# Fitting a helical minibinder to a Knr4/Smi1-like protein

The surface this binder covers is built mostly from loops, with a little strand and helix. It mixes aromatic and aliphatic side chains with lysines, an arginine and several acidic residues. It belongs to a bacterial Knr4/Smi1-like domain-containing protein, and a 94-residue minibinder lies against it mainly through helices 1 and 4.

Target sequence: MRNYDFIIENLEHKFYSVSSSSVQEAELELELAFPKELLEFYNEVGCGFIKGSKGNINRLMDPISVRDFRMKEYDYEFYPDIDLYDDLEDELIFFEVDETVLMSIKVTGEDISPIFYNETKIANSLYEFLQLMSKDDNYYLALTKQN

Starting binder: MLNTLRTILYVLEEWLEDVQENGGDPEIEELIKKIIAIVEKMIRAAEEEGDEGVDPDDVEEVLELMKELVKMSDNKQARLIRVLIKRLERQASH

Predicted structure:
């Protein structure tokens, strides 16, 4: 049982409820099950914006946005260079640091799901990712510099 | 449209807070407040009726005001808003 109090207690974040029907609709259309950790977060917290650095939006995407990005529809139909993400077979884009920096979660049947930026694993689990982003929402930059 | 509007609102609320806390330009503060009010109306409409519920006149007004706002500053929030203007314009044309 994960404890998201470190996120819920910070009233500067802006979250919206996630309905079970939106999860079910997205999973049906994607023909994929969302990772267990992501489902737990949707149920216990929701989706939305994690307060961080200026210029970052840190949006944890709702299930329909995750679906829409992968299927290139609605809000993402004209997203620049979206075809660069076509090769993400076992990963879902789920998090927008800003309009151009996107992060993915590995689709797995296990209890924890690694988090990636491009080809770099930036966290071993969604929970760890959220803890790290809460401390420094730019932490991933050092990991991608190979230092 | 709804998620684009929510993102616009988030960025503008962060910008407004920054202006208010740091003694920023009162013209920027007033313009941001005006835009927020219209965006909140648009969000309520989209939540209740989907994108079809959003008044096209509100979309046009928000786009004009945001374009005016980003001429007044070149900070990170203004750069994000420039991207969001283009996204909203594309969504409004479809």
């Amino acid at each position: 049982m994960r404890n998201y109090d470190f996120i819920i207690e910070n009233l500067e974040h802006k979250f919206y409820s996630v309905s079970s029907s939106s999860v079910q609709e997205a999973e049906l259309e994607l023909e994929l099950a969302f990772p267990k950790e992501l489902l737990e977060f949707y149920n216990e917290v929701g989706c939305g914006f994690i307060k961080g650095s200026k210029g970052n939006i840190n949006r944890l995407m709702d299930p329909i946005s995750v679906r829409d990005f992968r299927m290139k529809e609605y809000d993402y139909e004209f997203y620049p260079d979206i075809d660069l993400y076509d090769d993400l077979e076992d990963e879902l884009i789920f998090f927008e640091v800003d309009e151009t920096v996107l992060m993915s979660i590995k689709v797995t049947g296990e209890d924890i799901s690694p988090i990636f930026y491009n080809e770099t694993k930036i966290a071993n689990s969604l929970y760890e990712f959220l803890q790290l982003m809460s401390k420094d929402d730019n932490y991933y930059l050092a990991l991608t510099k190979q230092n | 449209m709804l998620n684009t509007l929510r993102t616009i609102l988030y960025v503008l609320e962060e910008w407004l807070e920054d202006v208010q806390e740091n003694g920023g330009d009162p013209e920027i503060e007033e313009l941001i407040k005006k835009i927020i009010a219209i965006v909140e109306k648009m969000i309520r409409a989209a939540e209740e009726e989907g994108d079809e519920g959003v008044d096209p006149d509100d979309v046009e007004e928000v786009l004009e005001l945001m374009k005016e706002l980003v001429k007044m500053s070149d900070n990170k929030q203004a750069r994000l808003i420039r991207v969001l203007i283009k996204r909203l314009e594309r969504q409004a044309s479809h």

All structures and binding effects here come from computer modelling rather than measurement. Each mutant makes one substitution in the best design so far and is compared with that design.

## 1. p.Met1Phe

With p.Met1Phe at the binder's N-terminus, computed binding goes down. The backbone of Met1 hydrogen-bonds to the target's Asp75, whereas Phe1 makes no lasting contact. Phenylalanine has the same backbone groups, so its ring may change how the end of the chain settles. The methionine stays.

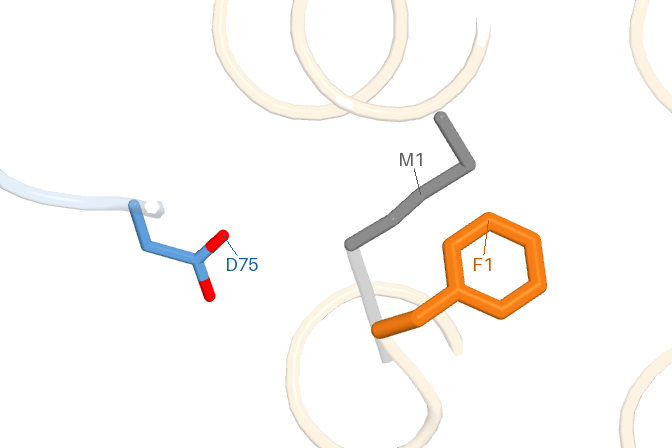
The p.Met1Phe site and target Asp75, with the old side chain in gray, the new one in orange and target residues in blue. In every panel, a dashed line is a polar contact in that particular model; the text goes by what most predictions agree on, which may be fewer bonds.

## 2. p.Asn22His

Predicted affinity holds steady with p.Asn22His in helix 1. Asn22 has no consistent contact with the target, and histidine only grazes the target's Lys54. The position appears too peripheral for this swap to matter, and it is not kept.

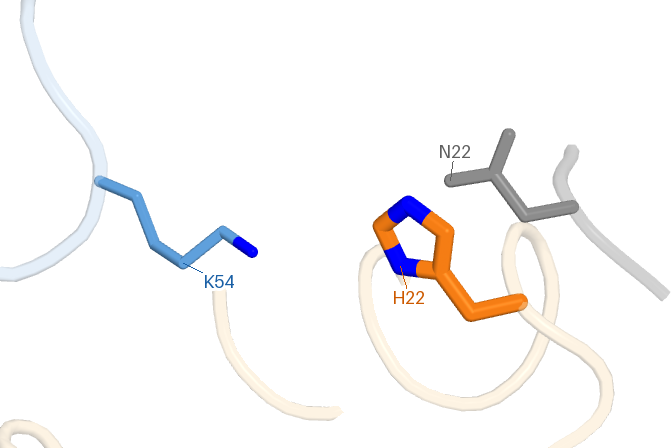
Binder substitution p.Asn22His beside target Lys54.

## 3. p.Arg90Ala

The helix 4 mutant p.Arg90Ala scores above the starting design and becomes the best design so far. Both arginine and alanine rest against the target's Phe78, so that contact does not need a long, charged side chain.

Elsewhere, the binder's Leu80 gains packing against target Ile57 and Asp98. Binder Arg87 moves its salt bridge from target Glu99 to Glu96, and binder Asn3 stops packing on target Arg59. Those last two changes also occur in mutant 1, so they are unlikely to explain the gain alone. Trimming the arginine may let helix 4 seat better around Leu80.

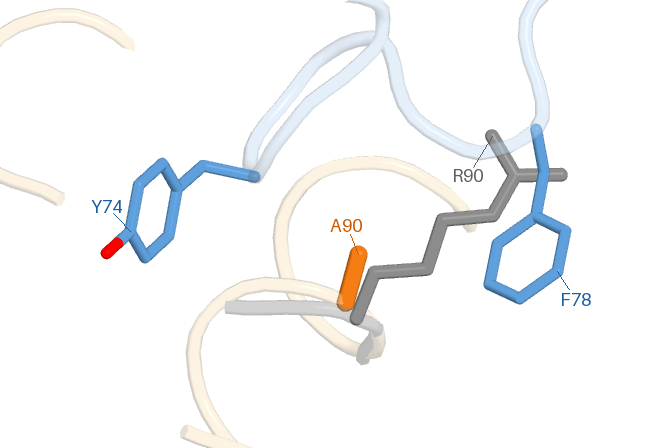
The p.Arg90Ala site with target Tyr74 and Phe78, the old binder overlaid on the new pose.

## 4. p.Arg87Gln

Introducing p.Arg87Gln into helix 4 makes predicted affinity fall. Arg87 lies against the target's Asp75 and Tyr76 and forms a salt bridge with Glu96, though it also sits near the positive Arg59. The shorter, neutral glutamine merely brushes target Asp75 and Tyr79.

A new salt bridge between binder Glu17 and target Lys51 does not make up the difference. Arginine's reach and charge seem worth the nearby repulsion, and it stays.

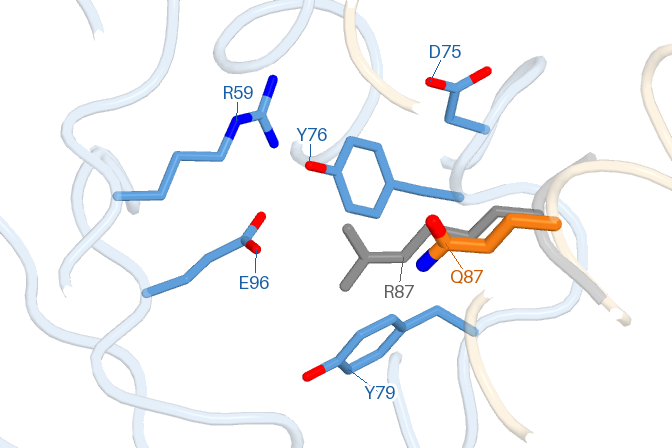
The p.Arg87Gln site among target Arg59, Asp75, Tyr76, Tyr79 and Glu96.

## 5. p.Gln91Asn

With p.Gln91Asn, near the end of helix 4, the design is expected to be a stronger binder. Asparagine keeps glutamine's hydrogen bond to the target's Asp75 but gives up the packing against it. Over on helix 1, Asn3 now packs against target Asp62, and Tyr10 against target Lys14.

Making the same bond with one less methylene may allow a closer overall fit. Asn91 is carried forward alongside Ala90.

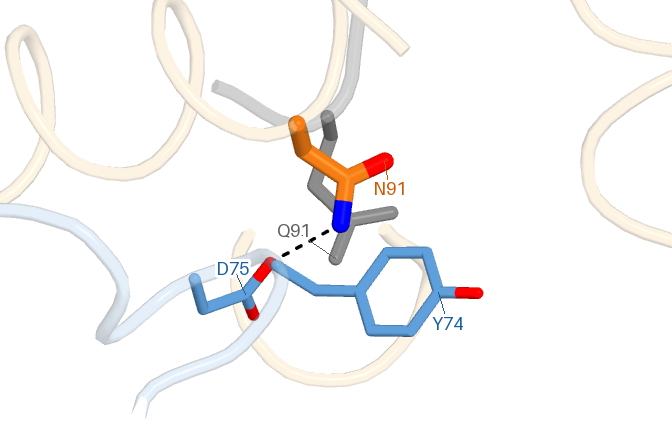
Binder substitution p.Gln91Asn near target Tyr74 and Asp75.

## 6. p.Thr4Tyr

The mutant p.Thr4Tyr, early in helix 1, ranks lower than the best design so far. Thr4 hydrogen-bonds to the target's Asp75, while tyrosine only leans against it. Binder Thr7 gains a hydrogen bond to target Arg59 and binder Glu14 pairs with target Lys51, but binder Asp18 loses its packing on target Lys54.

Tyrosine's hydroxyl is much farther from the backbone, which probably leaves it badly placed for Asp75. Threonine is retained.

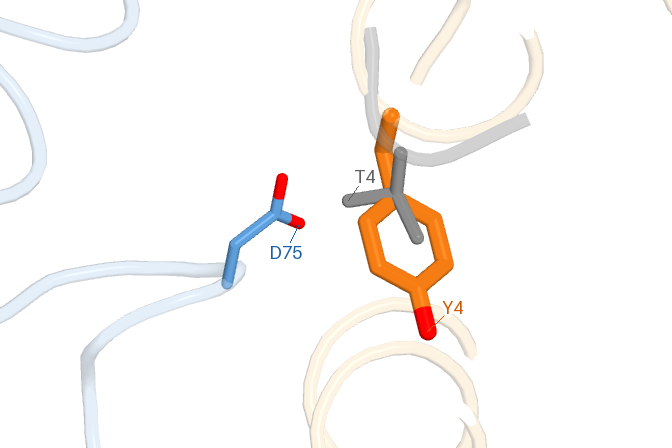
The p.Thr4Tyr site next to target Asp75.

## 7. p.His94Trp

At the C-terminus, p.His94Trp leaves computed binding about where it was. In the best design so far, His94 rests on the target's Tyr74. Tryptophan spreads across target Glu73, Tyr74 and Glu77, and hydrogen-bonds to Glu77.

Binder Asn91 also gains packing on target Asp75, while binder Asp18 loses it on target Lys54. Extra contact at a presumably mobile chain end may be worth little, and histidine stays.

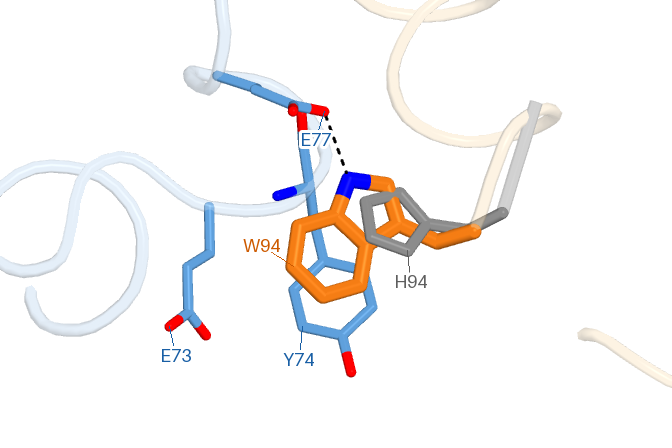
Binder substitution p.His94Trp with target Glu73, Tyr74 and Glu77.

## 8. p.Arg79Ser

The helix 4 substitution p.Arg79Ser ranks level with the best design so far. Arg79 has a salt bridge with the target's Glu99, which serine scarcely reaches. However, binder Lys76 now pairs with target Asp98 and Glu99, perhaps covering for the missing charge. Binder Asp18 and Leu80 lose packing on target Lys54 and Gly55, respectively. The substitution is not adopted.

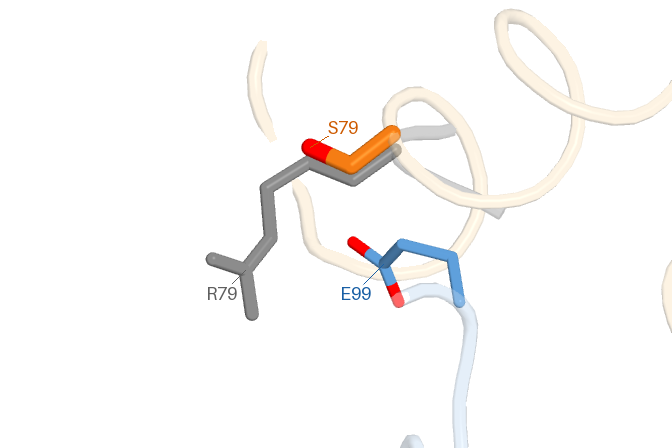
The p.Arg79Ser site facing target Glu99.

## 9. p.Arg6Tyr

Swapping in p.Arg6Tyr on helix 1 has no real effect on predicted affinity. Arg6 lies against the target's Tyr16. Tyrosine keeps that contact and adds target Phe49, while binder Ala90 comes away from target Phe78.

Arginine's flat guanidinium group and an aromatic ring can both pack against aromatics, which may make them interchangeable here. Arg6 remains.

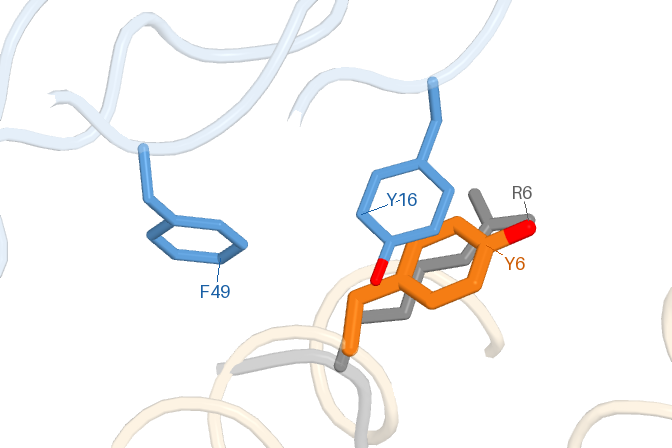
Binder substitution p.Arg6Tyr beside target Tyr16 and Phe49.

## 10. p.Lys76Asn

With p.Lys76Asn in helix 4, the design scores about the same. Lysine and asparagine both sit against the target's Gly55, so this contact appears not to need lysine's length or charge. On helix 1, Glu14 pairs with target Lys51 and Asp18 loses packing on target Lys54. The lysine is kept.

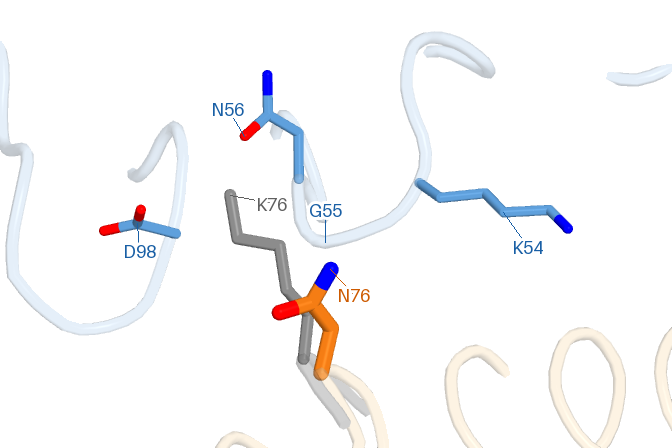
The p.Lys76Asn site with target Lys54, Gly55, Asn56 and Asp98.

## 11. p.Gln77Trp

Computed binding goes up with p.Gln77Trp, also in helix 4. Gln77 makes no stable contact, whereas tryptophan lies against the target's Lys54 and Gly55. A broad indole ring plausibly suits this loop, since glycine leaves the backbone accessible and lysine offers a hydrocarbon stem.

Binder Glu14 and Glu17 also gain salt bridges to target Lys51, although binder Ala90 loses touch with target Phe78. Trp77 joins Ala90 and Asn91 in the best design so far.

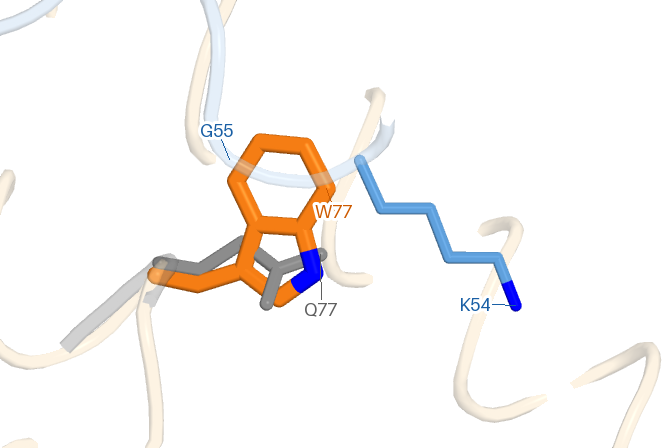
Binder substitution p.Gln77Trp at target Lys54 and Gly55.

## 12. p.Val83Ala

Predicted affinity is essentially unchanged by p.Val83Ala in helix 4. Alanine touches the target's Glu99, as valine does, which suggests that the branched side chain is dispensable. Binder Arg79 gains a salt bridge to target Asp98, binder Arg87 hydrogen-bonds to target Tyr76, and binder Ala90 returns to target Phe78. These additions bring no net benefit, so valine stays.

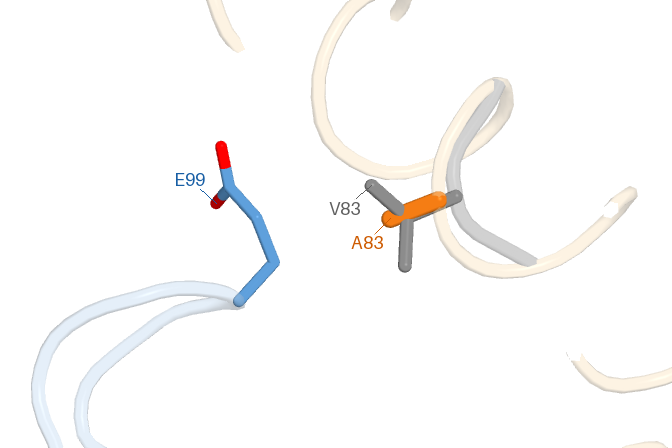
The p.Val83Ala site against target Glu99.

## 13. p.His94Glu

The C-terminal mutant p.His94Glu is expected to be a weaker binder. By now, His94 both rests on the target's Tyr74 and hydrogen-bonds to Glu77. Glutamate keeps the Tyr74 contact but replaces the hydrogen bond with a negative charge close to Glu77.

Repulsion is the likely cost. This fits mutant 7, where tryptophan, uncharged and able to donate a hydrogen bond, is tolerated. Histidine again stays.

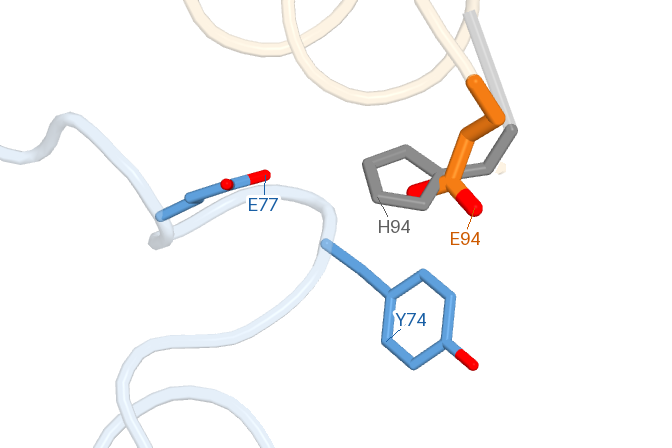
Binder substitution p.His94Glu near target Tyr74 and Glu77.

## 14. p.Thr7Phe

Placing p.Thr7Phe in helix 1 sends computed binding down. Thr7 sits on the target's Phe49, and phenylalanine extends that contact to target Ile57 and Arg59. Meanwhile, binder Leu80 loses target Gly55 and Ile57, and binder Trp77 loses target Lys54, although Ala90 regains target Phe78.

The ring seems to win its place on Ile57 at the expense of helix 4. The smaller threonine is kept.

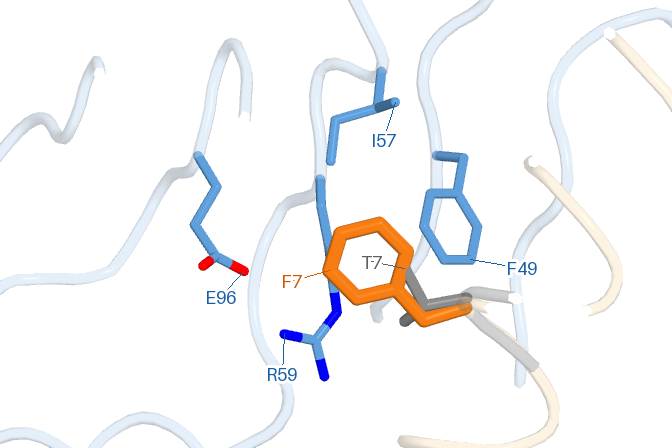
The p.Thr7Phe site with target Phe49, Ile57, Arg59 and Glu96.

## 15. p.Leu80Tyr

The helix 4 mutant p.Leu80Tyr scores far below the best design so far and is dropped. Leu80 nestles among the target's Gly55, Ile57, Asp98 and Glu99. Tyrosine touches the same residues and even adds a hydrogen bond to the Gly55 backbone.

The contacts alone do not explain so large a fall. One possibility is that a long, rigid ring with a polar tip fits poorly in a space that suits leucine.

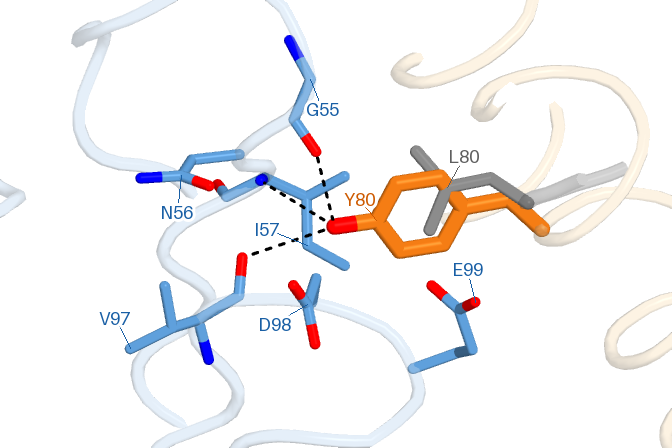
Binder substitution p.Leu80Tyr among target Gly55, Asn56, Ile57, Val97, Asp98 and Glu99.

## 16. p.Glu17Arg

Reversing a helix 1 charge with p.Glu17Arg leaves the ranking much the same. Glu17 forms a salt bridge with the target's Lys51. Arginine pairs with target Glu12 instead, while sitting near the like-charged Lys51. With a partner of each sign within reach, the trade appears roughly even. Glutamate remains.

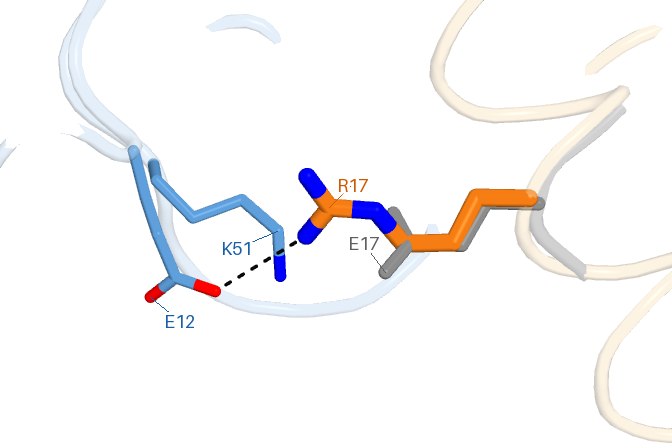
The p.Glu17Arg site with target Glu12 and Lys51.

## 17. p.Glu14Asp

Predicted affinity falls when p.Glu14Asp shortens a helix 1 side chain. Glu14 both packs against the target's Lys51 and forms a salt bridge with it. Aspartate keeps the bridge and adds a hydrogen bond to the backbone of target Gly55, but the packing is gone.

Charge alone seems insufficient here. Glutamate's extra methylene, and perhaps its greater preference for helices, may account for the difference, and it stays.

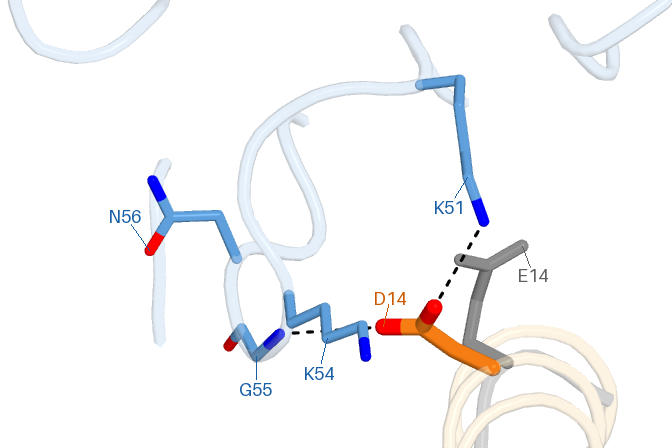
Binder substitution p.Glu14Asp with target Lys51, Lys54, Gly55 and Asn56.

## 18. p.Arg6Glu

With p.Arg6Glu in helix 1, computed binding goes down sharply. Arg6's contact with the target's Tyr16 disappears, glutamate only skims target Lys14, and the binder adopts a different pose.

Since tyrosine is tolerated in mutant 9, losing the positive charge is unlikely to be the whole cause. A short, acidic side chain probably suits this aromatic patch poorly, though the changed pose makes a local explanation uncertain. The substitution is not kept.

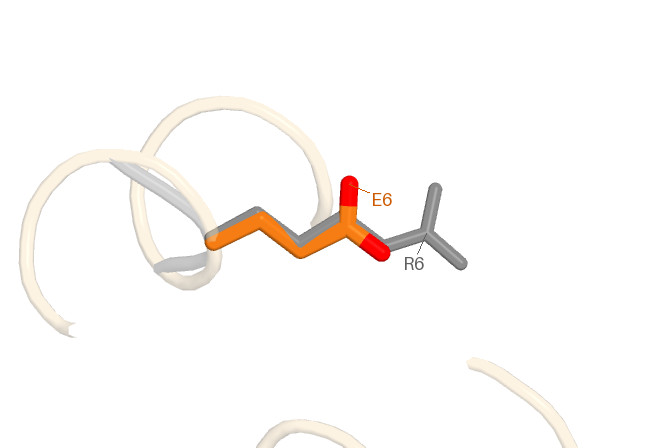
The p.Arg6Glu site with the old binder overlaid on the new pose, and no target residue close enough to draw.

## The resulting design

The best design overall is mutant 11, which carries p.Gln77Trp + p.Arg90Ala + p.Gln91Asn, all in helix 4. It ranks far higher than the starting binder, and its interface is predicted with confidence.

Final binder: MLNTLRTILYVLEEWLEDVQENGGDPEIEELIKKIIAIVEKMIRAAEEEGDEGVDPDDVEEVLELMKELVKMSDNKWARLIRVLIKRLEANASH

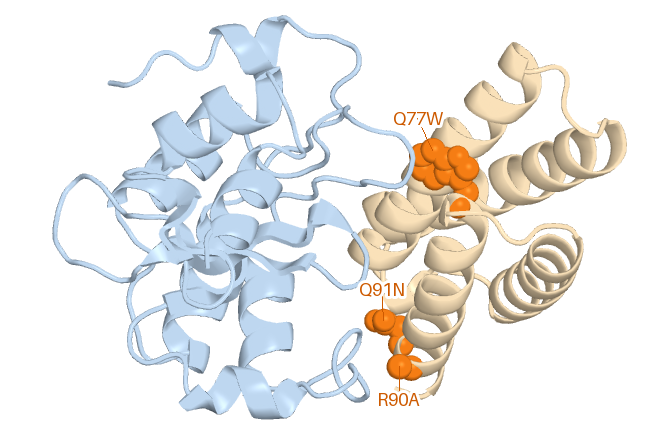
The whole final complex, with the target in pale blue, the binder in pale orange and side chains that differ from the start as orange spheres.

## What this target wants from a binder

On binder helix 4, the predictions favor leucine at 80 against target Ile57 and its surroundings, and tryptophan at 77 over target Lys54 and Gly55. They also favor arginine at 87 to reach target Glu96, a small alanine at 90, and a short amide at 91 to hydrogen-bond with target Asp75.

On helix 1, they favor threonine at 4, also bonded to target Asp75, and a compact residue at 7 on target Phe49. Position 6 takes arginine or tyrosine against target Tyr16, and position 14 prefers a full-length glutamate for target Lys51. Binder Asn3, Tyr10 and Asp18 also contribute contacts, to target Asp62, the Phe49 and Ile57 patch, and Lys54 respectively, but no substitution tests them. Binder positions 17, 22, 76, 79 and 83 each tolerate the one alternative tried.

The predictions argue most strongly against tyrosine at binder position 80 and glutamate at 6. They also disfavor the aromatic rings tried at 1, 4 and 7, and an acid at 94 beside target Glu77. Added bulk is favored at 77, where the original side chain has no stable contact, but extra contacts elsewhere are no guarantee of higher predicted affinity.